# A helical minibinder against a RelE/StbE toxin

We began with a helical minibinder of 88 residues, set against a bacterial addiction module toxin of the RelE/StbE family.

The target: MSKWRVKLKGSAAKSLKSLDTGTKQRIERFIGQLIETDNPRSHGKALQGKRYAGLWRYRIGDYRLICQIKDSELIILLLEIGHRKDVYK

The starting design: SESAFRRLVKAFFKAARSLDPDKKEIKRNAANVARILKSAEKKPEDKDEALQKAQDFLDDYEDELDPETLQELRDYLSDAEKEVAKEQ

Every structure and every change in binding here came from computation, with nothing measured at the bench.

The binder laid the acidic face of helix 3 along a basic stretch of the toxin. At one end, binder D46 and E49 paired with target R51. Further along, binder D56 met target R57, binder D59 met target K45, and binder D60 reached target R59 and R64. Helices 2 and 3 closed around the toxin's Y88, while binder E25, Y61 and E64 gathered at the toxin's R84. This was our first reference, meaning the best design so far, from which each new design was made and against which it was judged.

## Around the toxin's arginines and Y88

The first design put E25F, D60I and Y61R on the binder, and predicted binding fell far below the reference. No reliable pose emerged. Binder E25 and D60 had formed salt bridges to target arginines, so losing those acids while adding a positive charge beside target R84 plausibly spoiled the charge match.

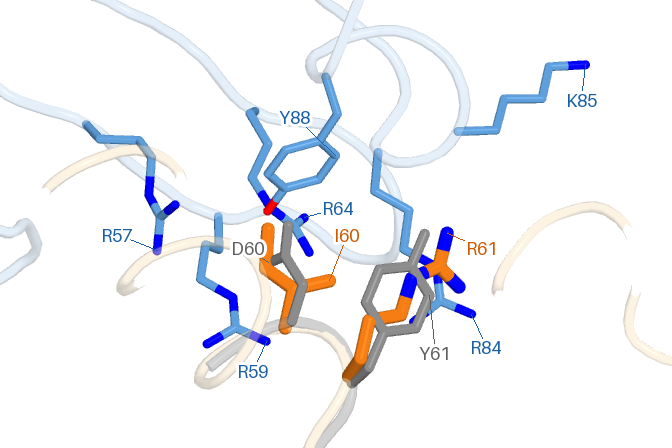
D60I and Y61R laid onto the earlier pose, with old side chains gray, new ones orange, and target residues including R59, R64 and R84 blue. Each close-up shows one of several predicted models, with close polar atoms joined by dashes; the text follows the consensus of the predictions, so the two can differ.

D48E, D56E and D60Q made predicted binding much weaker, and left the binder's placement uncertain. The glutamates kept their charge, but glutamine could not reproduce the salt bridges from binder D60 to target R59 and R64. That made D60Q the natural suspect.

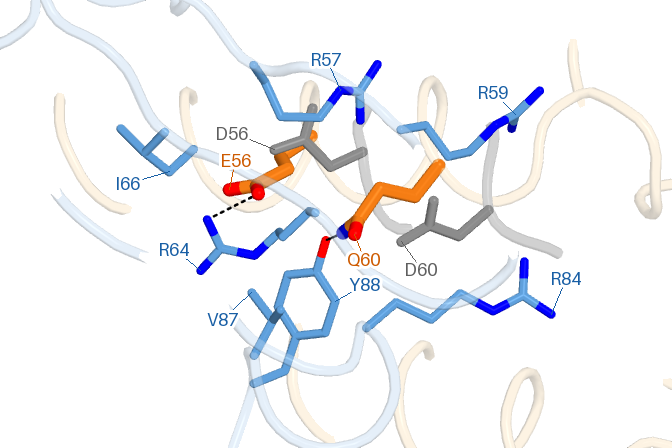
D60Q and D56E beside target R57, R59, R64 and Y88.

In the V9T, K47R and D56E variant, the binder's modelled hold was essentially unchanged, and we kept the reference. Binder positions 9 and 47 made no lasting contact. Binder E56 still rested against target R57 and Y88 but lost the salt bridge to R57, which binder D60 picked up, perhaps in compensation.

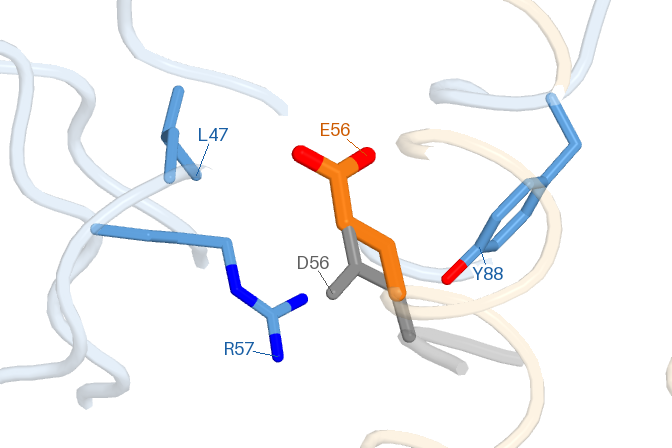
D56E with target L47, R57 and Y88.

With E25W and F57A on the binder, computed binding dropped steeply, and there was no dependable pose to inspect. One change removed an acid paired with target R84, and the other removed a ring lying against target Y88. Either loss could have mattered.

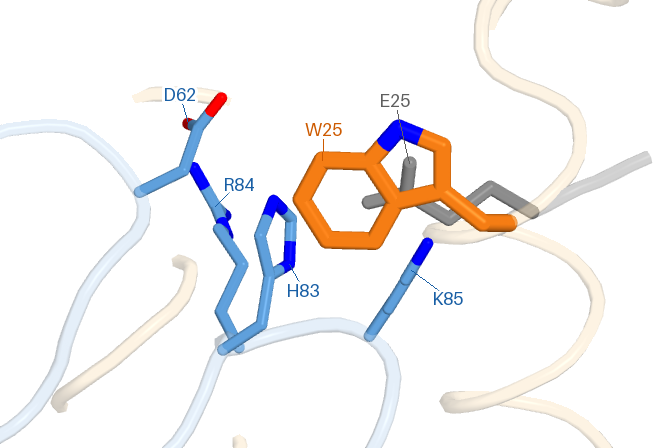
E25W near target H83, R84 and K85.

N32Y, D48Q and K53V made expected binding far weaker. Binder N32 had touched target Y88, binder D48 had touched target G49, and binder K53 had hydrogen-bonded to the backbone of target V87. Crowding near Y88 or losing that bond might explain it, but the complex was too uncertain to tell.

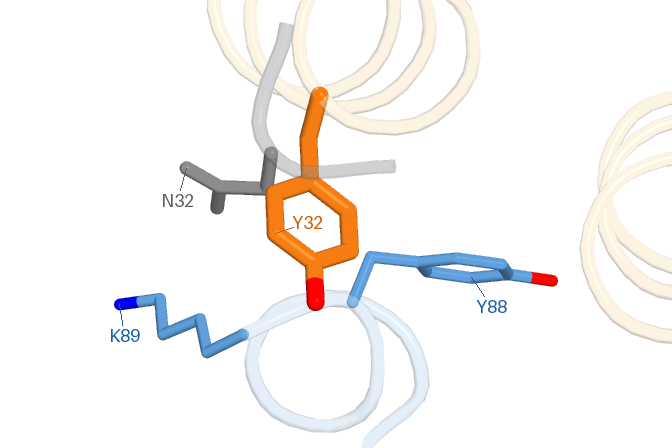
N32Y beside target Y88 and K89.

## Along helix 3

In the E49F and D59N variant, the predicted hold was weaker. Binder E49 had formed a salt bridge with target R51 and a hydrogen bond with target Y52, whereas phenylalanine only grazed R51. Binder N59 exchanged the salt bridge to target K45 for backbone hydrogen bonds. The pose shifted, and binder D46 also let go of R51. The new contacts apparently did not repay the lost charge pairs.

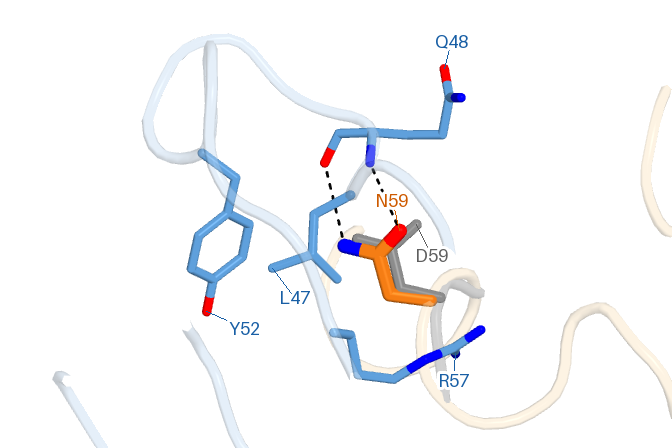
D59N near target L47, Q48 and R57, with the old binder laid onto the new pose.

K53W and D60Q on the binder sent predicted binding sharply down, with no trustworthy pose. Tryptophan replaced the lysine that had reached the backbone of target V87, and target R59 and R64 again lost their acidic partner.

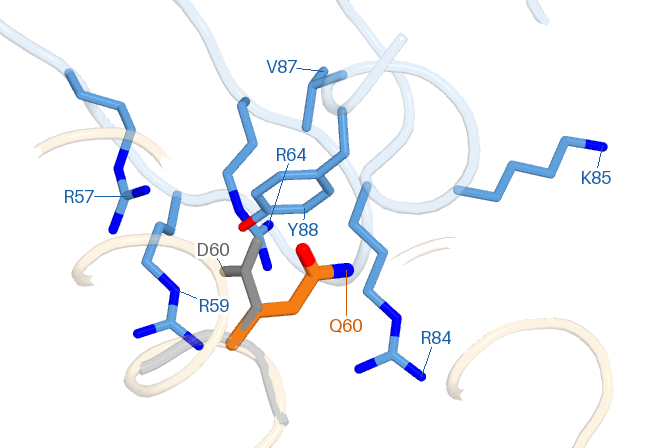
D60Q laid onto the earlier pose, near target R59, R64 and Y88.

N32V, E49R and Q52R made modelled binding weaker. Binder V32 still touched target Y88, but binder R49 only brushed target Y52, and binder R52 left target L47 and Q48 for that same tyrosine. Binder positions 46 and 49 both lost their salt bridges to target R51, suggesting that extra positive charge suited this basic loop poorly.

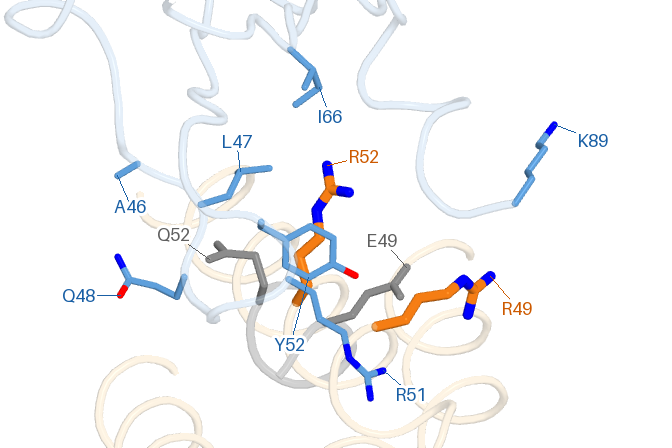
Q52R and E49R with target L47, Q48, R51 and Y52.

In the E49N and D59Q variant, the computed hold was weaker. Binder N49 managed a hydrogen bond to target R51, and binder Q59 reached the backbone of target A46 and Q48. But their salt bridges were gone, as was that of binder D46. Neutral amides seemed poor substitutes for this pair of acids.

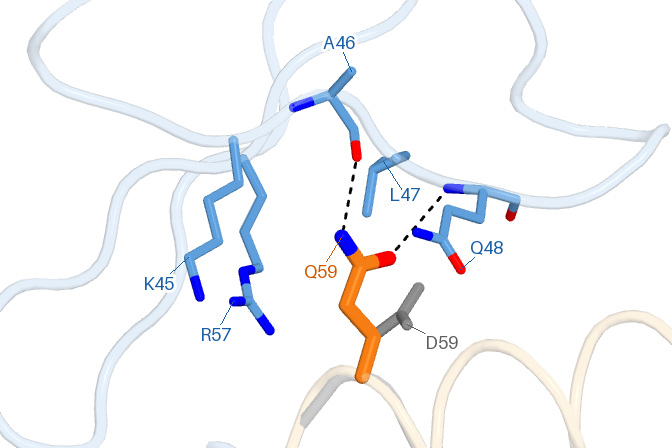
D59Q near target K45, A46 and Q48, with the old binder laid onto the new pose.

With E25D, D56S and D60I on the binder, predicted binding was far down, and no clear pose formed. Serine and isoleucine removed the charges facing target R57, R59 and R64, a likelier cause than the shorter acid facing target R84.

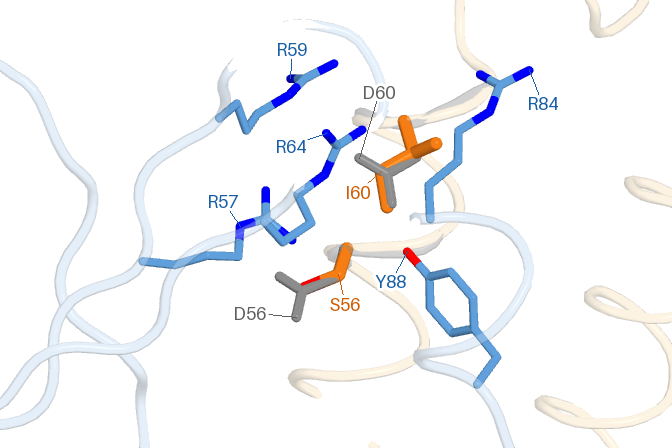
D60I and D56S laid onto the earlier pose, near target R57, R59 and R64.

D48G, Q52L and E64R made expected binding much weaker. Without a reliable pose, we had only chemistry to go on. Glycine may have loosened helix 3, leucine's side chain could not hydrogen-bond to the backbone of target Q48, and arginine reversed a charge that had paired with target R84.

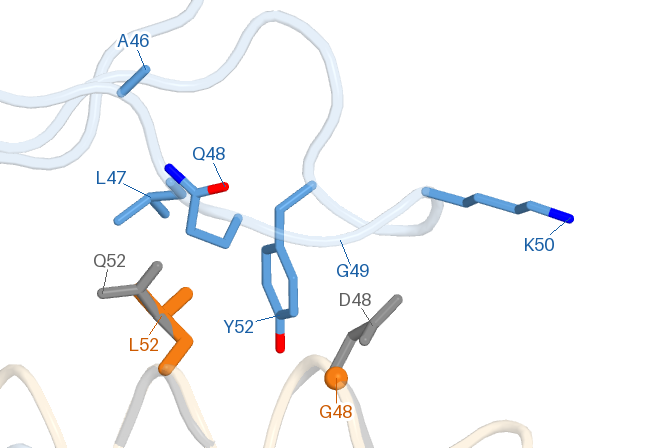
Q52L and D48G laid onto the earlier pose, near target L47, Q48 and G49.

In the N29D, Q52V and D60K variant, the predicted hold was far weaker and the placement unresolved. Lysine probably faced repulsion from target R59 and R64, though the other changes also altered residues touching target Y88, L47 and Q48. The starting design remained the reference.

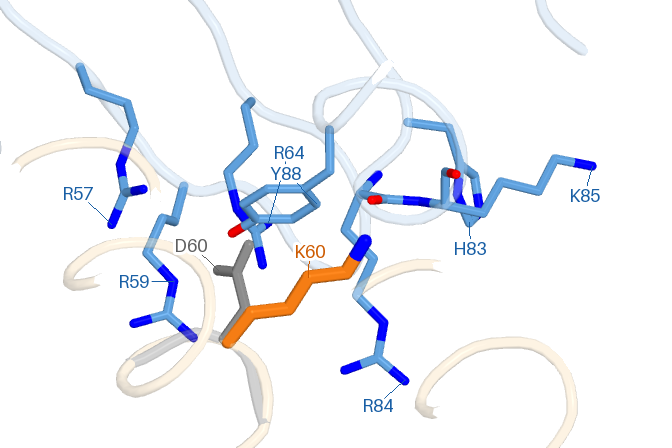
D60K laid onto the earlier pose, near target R59, R64 and R84.

Q52N, D56M and E62P on the binder brought predicted binding up. Binder N52 kept the glutamine's contacts, and binder P62 stayed off the target. Binder M56 gave up the salt bridge to target R57 but lay against R57, Y88 and now V87, so a flexible, nonpolar side chain may have suited that spot. Binder D46 and E49 lost their salt bridges to target R51, while binder E45 gained a backbone hydrogen bond to it. No change could be credited alone, and all three entered the new reference.

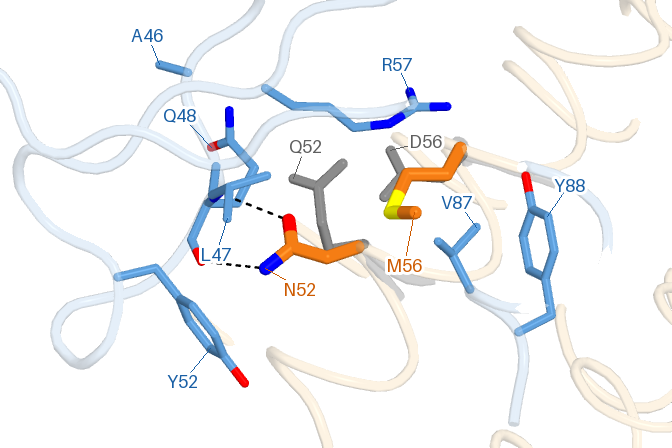
D56M and Q52N with target L47, Q48, R57, V87 and Y88.

## Beside the toxin's R84 and Y88

N29D and F57V made computed binding weaker than this new reference. Both binder positions still touched target Y88, although binder E25 slipped off target K85. The contacts explained little; perhaps valine covered the tyrosine less fully than phenylalanine had.

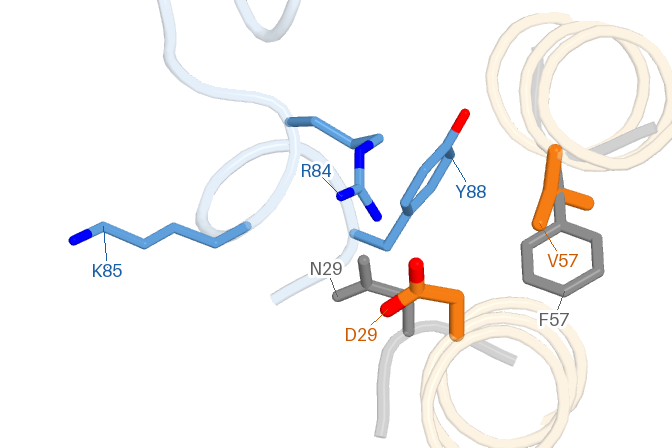
N29D and F57V with target R84, K85 and Y88.

In the N32S, E45M and Y61E variant, the modelled hold was far weaker. Binder E61 gained a salt bridge to target R84, but at the price of the ring that had rested there. Binder S32 scarcely reached target Y88, binder M56 lost its packing against Y88, and binder M45 kept only the backbone bond to target R51. A new charge pair apparently could not replace that much close fit.

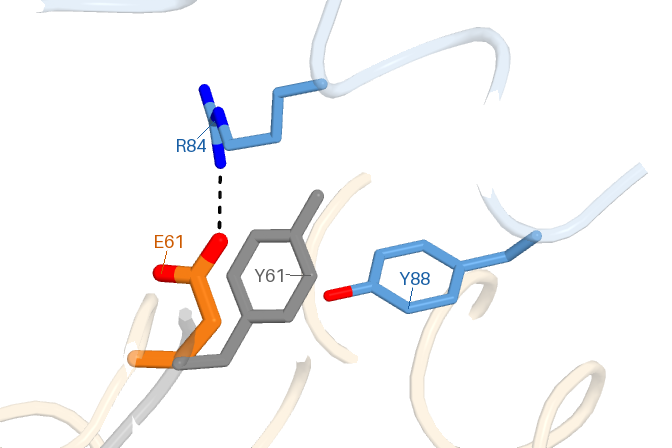
Y61E beside target R84 and Y88.

## Helix 4 and the rim

With E64D, S78K and E81R on the binder, predicted binding rose, and this design became the reference. Binder positions 64 and 78 had no persistent contact just before or after the change. Binder R81 settled against target Q48, which glutamate had hardly reached, and binder M56 added contact with target L47. Arginine's longer reach offered one possible explanation.

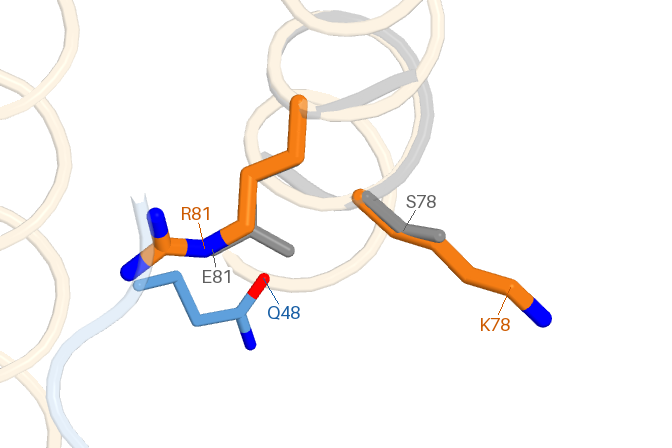
E81R and S78K with target Q48.

Q55D and D79A made predicted binding stronger, and both were carried forward. Binder Q55 had only skimmed target K45, whereas aspartate formed a salt bridge with it. Target R57 switched partners from binder D60 to D59, and binder M56 left target L47. Since binder position 79 stayed off the target, the new acid seemed the likelier contributor.

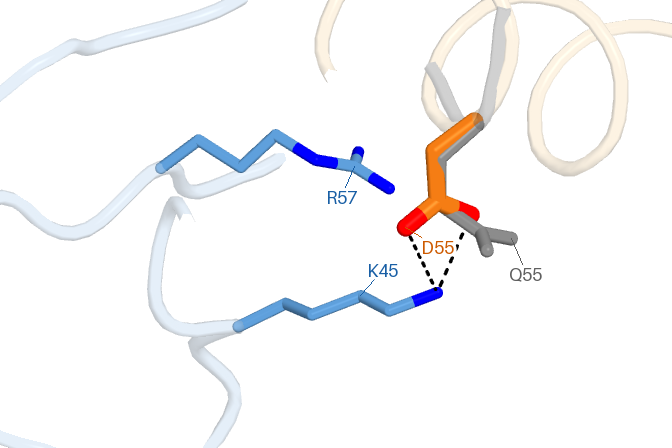
Q55D with target K45 and R57.

In the R6S, E41L and Y76L variant, the expected hold was about the same, and the reference stood. That fitted the structure, since none of these binder positions steadily touched the toxin with either side chain.

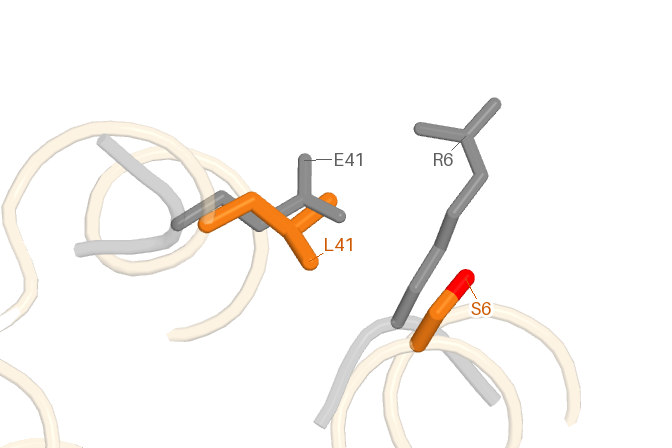
R6S and E41L, with no target residue near enough to draw.

## What this target wanted

The best design carried Q52N, Q55D, D56M, E62P, E64D, S78K, D79A and E81R. It was predicted to bind far better than the start, through a confidently modelled interface.

Its sequence: SESAFRRLVKAFFKAARSLDPDKKEIKRNAANVARILKSAEKKPEDKDEALNKADMFLDDYPDDLDPETLQELRDYLKAARKEVAKEQ

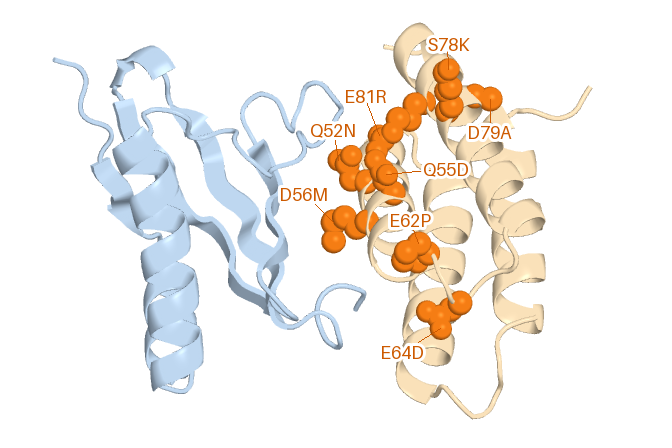
The final complex, with the target pale blue, the binder pale orange, and side chains that differ from the start as orange spheres.

Because changes always came in groups, the lessons for single positions remained inferences. Above all, the predictions favored acids on helix 3: binder D55 facing target K45, binder D59 between target K45 and R57, and binder D60 against target R59 and R64. Every design that replaced D60, whether with a nonpolar, neutral polar or positive residue, fared far worse.

They also favored a close fit around target Y88, supplied by binder N29, N32, V33, M56 and the aromatic F57. Binder position 56 did not need a charge, and methionine served well there. Nearby, the favored designs kept binder K53 bonded to the backbone of target V87, and the acid of binder E25 and ring of binder Y61 against target R84.

Around target Q48, the predictions favored an amide at binder position 52 to bond with the backbone, and possibly a long side chain at binder position 81. Designs replacing binder E49 all lost ground, although its salt bridge proved dispensable. What the predictions argued against was neutralizing the acids at binder positions 59 and 60, putting positive charge opposite the toxin's arginines, and trimming the side chains that enclosed its Y88 and R84.